Biochemist: How can a binder cover exposed leucines when they sit among charged side chains that prefer water? That is the problem on this glutamate-rich helical surface of an antibiotic biosynthesis monooxygenase from Weeksellaceae.

The target sequence is: MINIQVKYTVKPEFSDTNRENIELFLESFRELDHTKFRYQIFVEEDGLTFCHHSAYLNEDIQKQLLAMPLFLEFQRQRDANLADTPEMKVLKFQGSAGSFDNVFGNFEDPEG

The starting minibinder, 81 residues long, is: MEELEKELRRAAIRALDRALEIKDEKGDNPSKEDKEEIKEKFEAALEILKILMKIVTDSKSAKIIRHIYRMVKEHIKELEQ

The predicted pose of the binder on its target:
């Protein structure tokens, strides 16, 4: 299992575009085998600092996600609009607990 | 309805992906002929997106498709420079 955390801050004028680009590559990731990875994105209260937490069963699924065209396009645009140097950490899994009943889209009403 | 919404979003994403794949294959310094081929792919994607915007009914899906439409137009504009 591979665990990665990436934290970065974007220029204020790029924040909305960064969110839109994230929505797009997440749609691409949703077409992949959801049992092999987890990809979560958080934004700090400033609306500018994003943290991506990802876990991959192995390198094969990780390479598959990282090679998707919309993810590469997100990276290209983000890297041209950084306010600070990104921080990346490779993490070792220690443990987890709990789950959510709502698994549809993370932010959608499960019943509509 | 969620199945239809999902298929419309997938179609929009595939249209953009096809154009981006061709652009990536041509590299950072495409020839004049390569730029024309890339532009044709983005223009084809744009026509597909126009159709999808006419038939989409869900506001979330419409927002995603419009964002993709804007990205395609920006890529076309960059190729014309």
């Amino acid at each position: 299992m591979i665990n990665i955390q990436v934290k970065y801050t974007v220029k204020p004028e790029f924040s909305d575009t960064n969110r839109e680009n994230i929505e797009l590559f997440l749609e691409s990731f949703r077409e992949l085998d959801h049992t092999k990875f987890r990809y979560q994105i958080f934004v700090e209260e400033d609306g500018l600092t994003f943290c991506h937490h990802s876990a991959y069963l192995n390198e094969d699924i990780q390479k598959q996600l990282l090679a998707m065209p919309l993810f590469l396009e997100f990276q290209r645009q983000r890297d041209a609009n950084l306010a600070d140097t990104p921080e990346m950490k490779v993490l070792k899994f220690q443990g987890s607990a709990g789950s959510f009943d709502n698994v549809f889209g993370n932010f959608e009403d499960p019943e509509g | 309805m969620e199945e239809l919404e999902k298929e419309l979003r997938r179609a929009a994403i595939r249209a953009l992906d096809r154009a981006l794949e061709i652009k990536d294959e041509k590299g950072d310094n495409p020839s004049k002929e390569d730029k024309e081929e890339i532009k044709e792919k983005f223009e084809a994607a744009l026509e597909i997106l126009k159709i999808l915007m006419k038939i989409v009914t869900d506001s979330k899906s419409a927002k995603i498709i419009r964002h993709i439409y804007r990205m395609v137009k920006e890529h076309i504009k960059e190729l014309e420079q």

Structural biologist: Every structure and binding outcome here is predicted, not measured. The starting design has no reliable placement on the target, and each mutant is built on, and compared with, the best design so far.

Biochemist: What does Arg10→Lys/His75→Phe do to the binder?

Structural biologist: Predicted binding is reduced, so the starting design stays. Neither version docks convincingly, leaving no contacts to explain the difference.

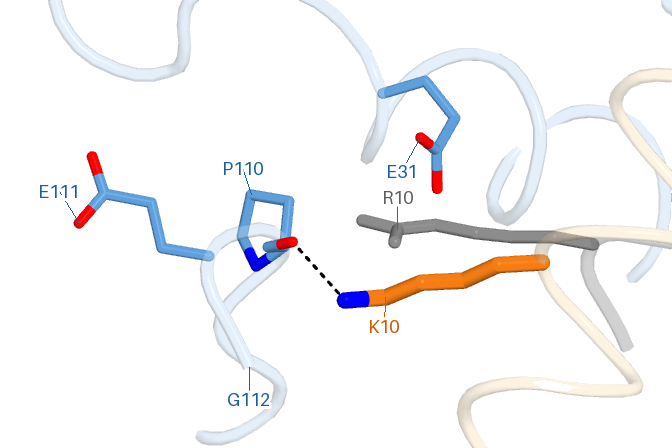
Arg10→Lys is shown with target Glu31, Pro110, Glu111 and Gly112, with the old side chain gray, the new one orange and target residues blue. The close-ups each come from a single predicted structure, whose polar contacts are dashed; some don't hold up in repeat predictions, and the text doesn't count them.

Biochemist: And Asp17→Glu/Ile64→Val?

Structural biologist: This mutant ranks better and becomes the best design so far. A defined complex appears: Glu17 in helix 1 hydrogen-bonds to target Ser28 and rests against Leu70, while Val64 in helix 3 grazes target Leu24. Glutamate's extra reach may matter, though either mutation could be responsible.

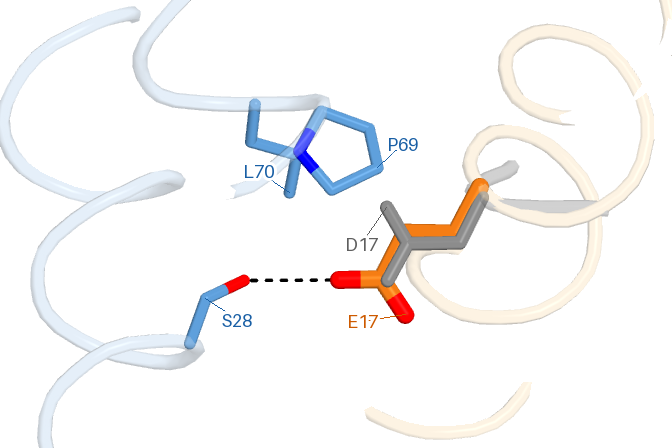
Asp17→Glu is shown with target Ser28, Pro69 and Leu70.

Biochemist: What about Glu40→Ser/Ile68→Ala?

Structural biologist: Predicted affinity increases, and both are kept. Position 40, in helix 2, makes no lasting target contact. Ala68 meets target Leu24 as isoleucine did, while binder Leu20, Val64 and Met71 gain packing against target Leu70, Glu23 and Leu24, respectively. Perhaps the smaller residue lets the helices settle closer.

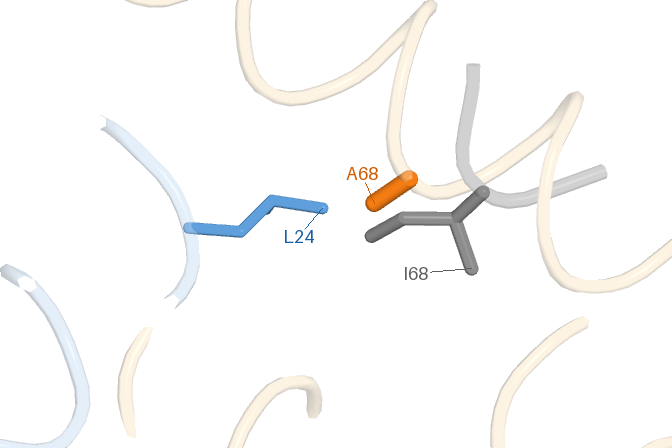
Ile68→Ala is shown with target Leu24.

Biochemist: How does Leu16→Asn/Leu20→His fare?

Structural biologist: It ranks far worse and is dropped. Binder Leu16 had covered target Leu70, and Leu20 had met target Pro69, Leu70 and Glu73. The mutant has no dependable placement, plausibly because polar side chains suit that largely hydrophobic patch poorly.

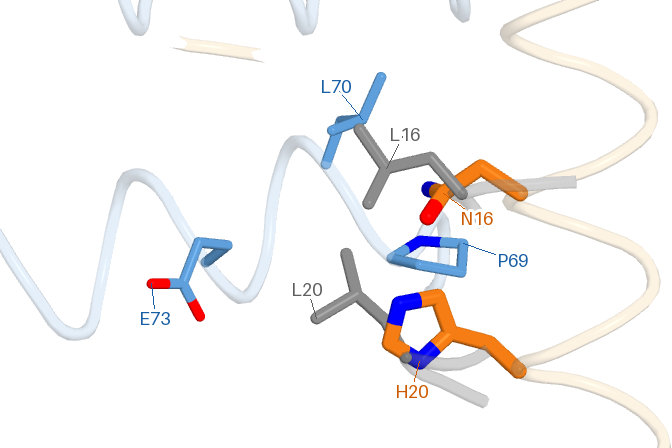
Leu16→Asn/Leu20→His is shown with target Pro69, Leu70 and Glu73.

Biochemist: And Lys60→Phe/His75→Phe?

Structural biologist: Predicted binding is improved, so both carry forward. Phe60 lies against target Glu23, whereas lysine had no stable partner, and Phe75 replaces a hydrogen bond to target Glu73 with packing. Rings covering the glutamates' methylene groups may outweigh the losses: binder His67 gives up its hydrogen bond to target Glu20, and both it and Met71 lose packing against target Leu24.

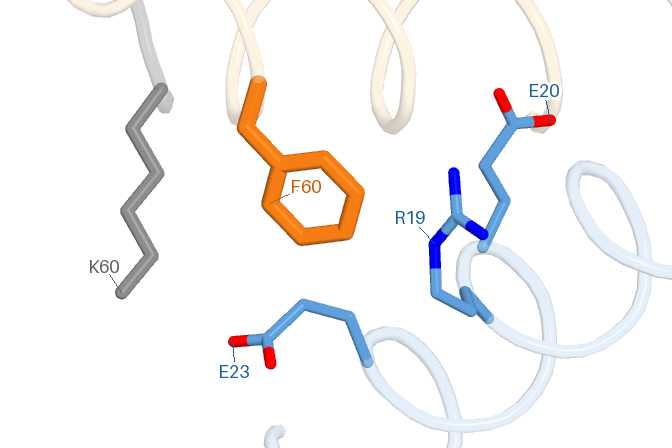
Lys60→Phe is shown with target Arg19, Glu20 and Glu23.

Biochemist: What happens with Lys6→Tyr/Ile13→Leu/Leu20→Met/Val64→Asp?

Structural biologist: The predicted effect is strongly negative, and the mutant is discarded, with no credible docking left. Ile13 had contacted target Glu27, Ser28 and Leu70, Leu20 had covered target Pro69 and Leu70, and Lys6 had no regular partner. Val64 sat against target Glu20, Glu23 and Leu24, where aspartate would probably be repelled, but its share of the blame is unknown.

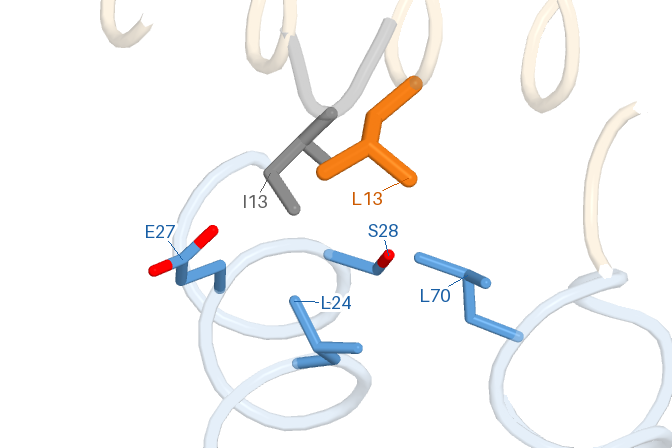
Ile13→Leu is shown with target Leu24, Glu27, Ser28 and Leu70.

Biochemist: What of Glu21→Gln/Asp24→Asn?

Structural biologist: The pair is predicted to boost binding and is retained. The contacts don't explain why: position 21 loosens against target Pro69, position 24 has no persistent partner, and binder Leu16 loses packing against target Leu70. Removing two negative charges may ease repulsion from this acidic surface.

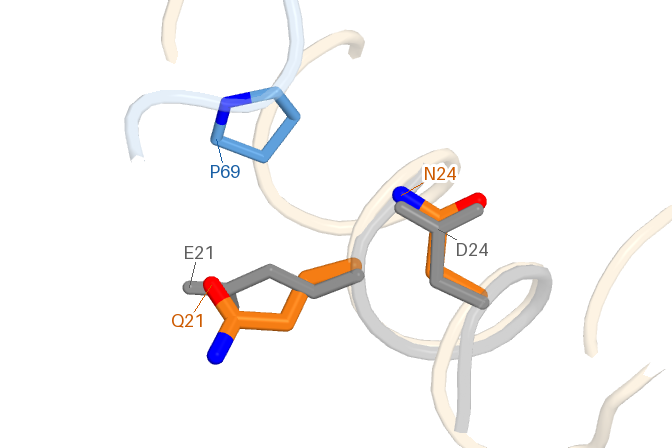
Glu21→Gln/Asp24→Asn is shown with target Pro69.

Biochemist: And Arg14→Leu/Glu17→Asp/Phe60→Ile/Met71→Tyr?

Structural biologist: Predicted affinity decreases sharply, so none is kept. Arg14 had formed a salt bridge with target Glu31, Glu17 a hydrogen bond to the target's Leu70 backbone, and Phe60 contacts with target Arg19 and Glu23; Met71 only skimmed the surface. Docking becomes uncertain, possibly because several anchors change together.

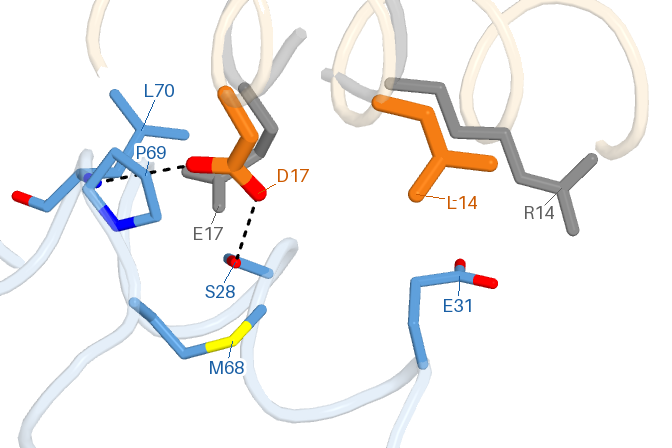
Arg14→Leu/Glu17→Asp is shown with target Ser28, Glu31, Pro69 and Leu70.

Biochemist: How about Glu17→Val/Phe75→Gln?

Structural biologist: It ranks far worse and is set aside. Val17 still meets target Pro69 and Leu70, but its side chain cannot hydrogen-bond to the backbone there, and Gln75 loses hold of target Glu73. Either loss could matter, and binder Leu16 regaining target Leu70 apparently cannot compensate.

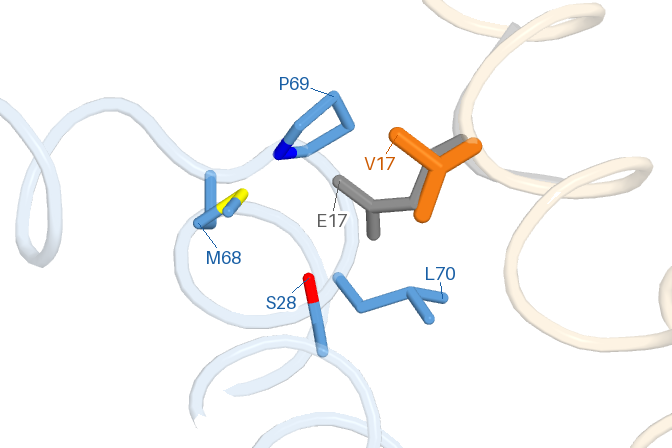
Glu17→Val is shown with target Ser28, Met68, Pro69 and Leu70.

Biochemist: What does Phe60→Asp/Val64→Ala do?

Structural biologist: Predicted binding is greatly reduced, and both are rejected. Asp60 loses the ring's contacts with target Arg19 and Glu23, and Ala64 merely brushes target Glu23 and Leu24. Binder His67 recovers its hydrogen bond to target Glu20, but lost packing and added negative charge probably dominate.

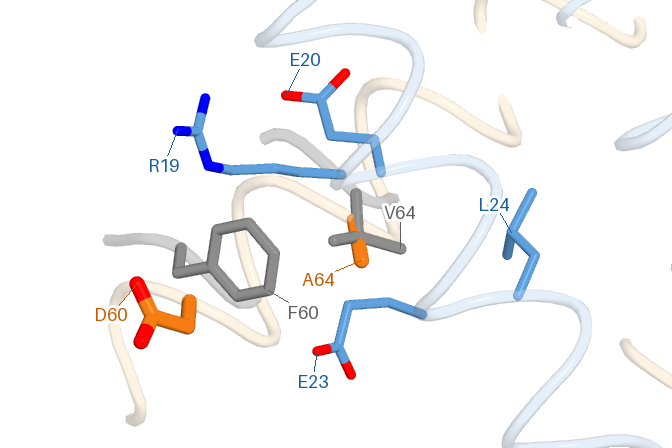
Phe60→Asp/Val64→Ala is shown with target Arg19, Glu20, Glu23 and Leu24.

Biochemist: And Leu16→Phe/Gln21→Arg?

Structural biologist: Predicted binding is essentially unchanged, so the best design so far stands. Phe16 and Arg21 sit more firmly on target Leu70 and Pro69, respectively. Binder Arg9 and Phe60 pick up target Phe107, and Phe60 trades target Arg19 for Asp109, but binder Arg10 loses its salt bridge to target Glu31. Gains and losses may cancel.

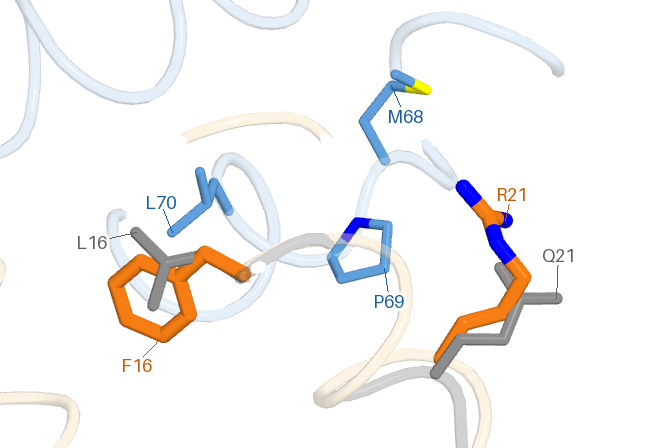
Leu16→Phe/Gln21→Arg is shown with target Met68, Pro69 and Leu70.

Biochemist: What about Lys6→Ser/Arg10→Lys/Asn24→Asp/Ser40→Lys?

Structural biologist: This set is predicted to diminish binding greatly and is dropped. Lys10 touches target Glu31 without arginine's salt bridge, and Asp24 puts a negative charge beside target Leu72; both may hurt. Positions 6 and 40 stay off the interface. Binder Leu16 and His67 gain contacts, while Phe60 and Val64 shed some.

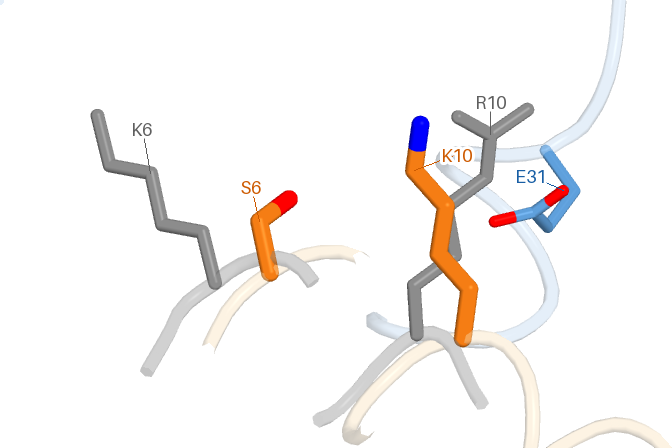
Lys6→Ser/Arg10→Lys is shown with target Glu31.

Biochemist: How does Lys63→Tyr/Val64→Arg compare?

Structural biologist: It ranks far worse and isn't kept. Tyr63 presses on target Glu20, which lysine only grazed, and Arg64 forms a salt bridge with target Glu23. However, valine's packing against target Glu20 and Leu24 disappears, and binder Phe60 leaves target Arg19. A charge pair seems a poor exchange for that fit.

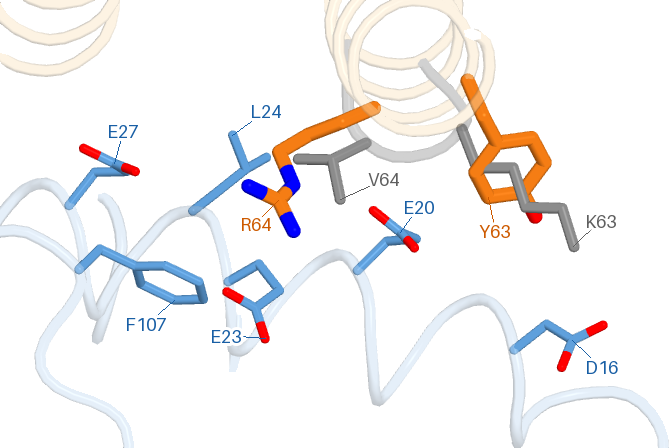
Lys63→Tyr/Val64→Arg is shown with target residues including Glu20, Glu23, Leu24 and Glu27.

Biochemist: And Gln21→Glu/Lys63→Phe?

Structural biologist: Predicted affinity decreases steeply, so neither stays. Glu21 packs against target Pro69 and Phe63 against target Glu20 and Glu23, where both predecessors made only light contact. Binder Leu16 and His67 also gain contacts, but Phe60 loses target Arg19 and Val64 loses target Glu20. Bulk at 63 may displace its neighbors, and the more negative charge may add repulsion.

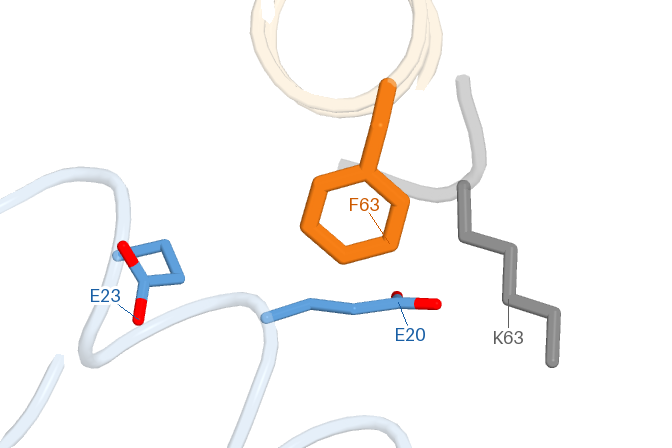
Lys63→Phe is shown with target Glu20 and Glu23.

Biochemist: What happens with Glu5→Ile/Ser31→Thr/Lys41→Leu/Ser61→Ile?

Structural biologist: The predicted effect is positive, and all four carry forward. None of the old residues held the target steadily, and among the new ones only Ile61 does, against target Glu23. Binder Leu16 regains target Leu70, although Arg9 approaches the like-charged target Arg30. The added packing may help, but so might the mutations outside the interface.

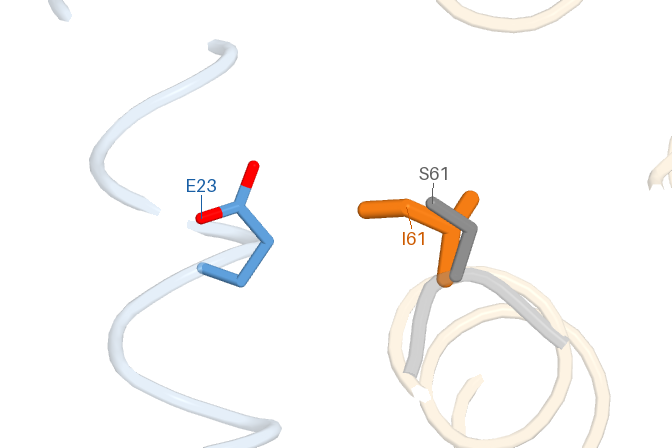
Ser61→Ile is shown with target Glu23.

Biochemist: What of Gln21→Glu/Val64→Ala?

Structural biologist: Predicted binding is much reduced, and the pair is rejected. Position 21 slackens against target Pro69. Ala64 only skims target Glu23, where valine covered Glu20, Glu23 and Leu24, and binder Ile13 loses target Ser28. Added negative charge and thinner packing are again plausible causes.

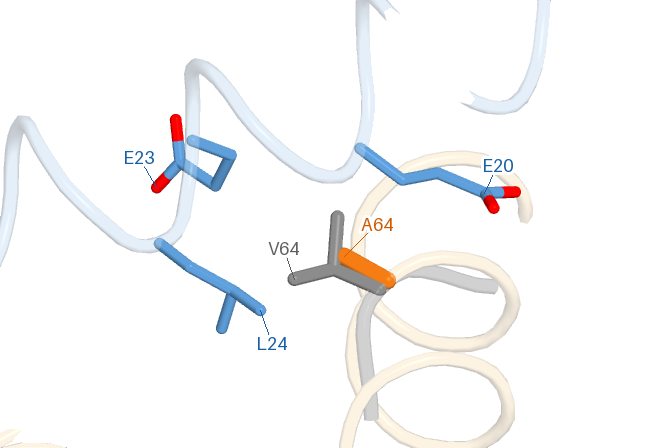
Val64→Ala is shown with target Glu20, Glu23 and Leu24.

Biochemist: And Asn24→Trp/Ala68→Met?

Structural biologist: This mutant ranks worse and is not adopted. Trp24 leans on target Leu72, which asparagine hardly reached, and Met68 keeps alanine's contact with target Leu24, but binder Ile13 loses target Ser28. The extra bulk may shift how the helices sit.

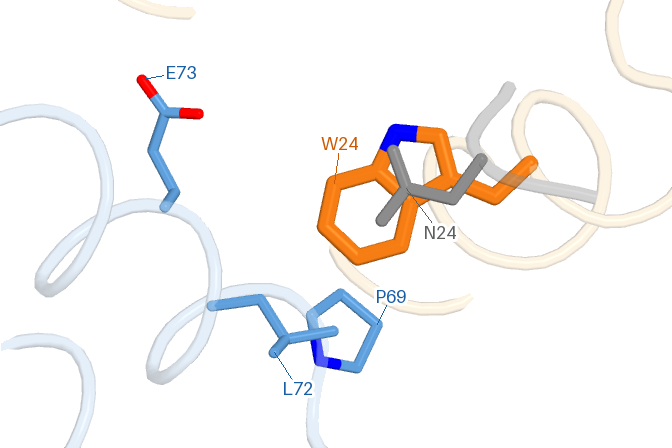
Asn24→Trp is shown with target Pro69, Leu72 and Glu73.

Biochemist: Which design is best overall?

Structural biologist: The one carrying Glu5→Ile/Asp17→Glu/Glu21→Gln/Asp24→Asn/Ser31→Thr/Glu40→Ser/Lys41→Leu/Lys60→Phe/Ser61→Ile/Ile64→Val/Ile68→Ala/His75→Phe. It ranks far better than the start and has a confidently predicted interface.

Its sequence is: MEELIKELRRAAIRALERALQIKNEKGDNPTKEDKEEIKSLFEAALEILKILMKIVTDSFIAKVIRHAYRMVKEFIKELEQ

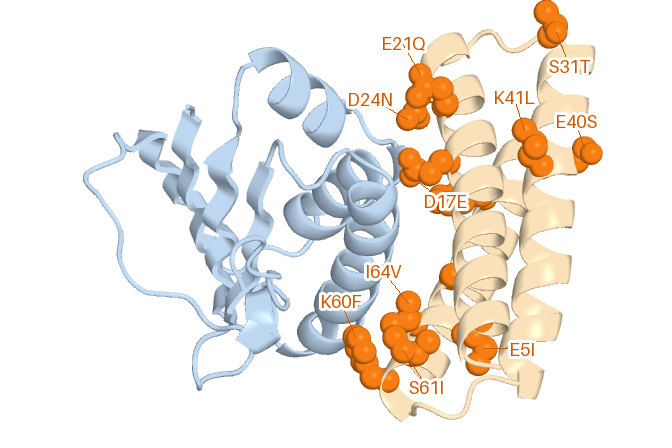
The whole final complex is shown with the target pale blue, the binder pale orange and side chains that differ from the start as orange spheres.

Biochemist: So what does this target want from a binder?

Structural biologist: The mutations came in groups, so individual preferences are inferences. On helix 1, the predictions favor hydrophobic residues at 13, 16 and 20 around target Leu70 and Pro69, with Glu17 hydrogen-bonding to target Ser28 and the Leu70 backbone. Arginines supply salt bridges, from position 9 to target Glu23 and Glu27, and from 10 and 14 to target Glu31.

On helix 3, they favor nonpolar side chains of the appropriate size: Phe60 and Ile61 against target Glu23, Val64 across target Glu20, Glu23 and Leu24, a small Ala68 over target Leu24, and Phe75 against target Glu73. Binder His67 adds a hydrogen bond to target Asn21.

They disfavor acidic residues at binder positions 21, 24, 60 and 64, polar replacements at 16 and 20, shorter side chains at 17, aromatics at 63, bulk at 68, and either shrinking or enlarging Val64.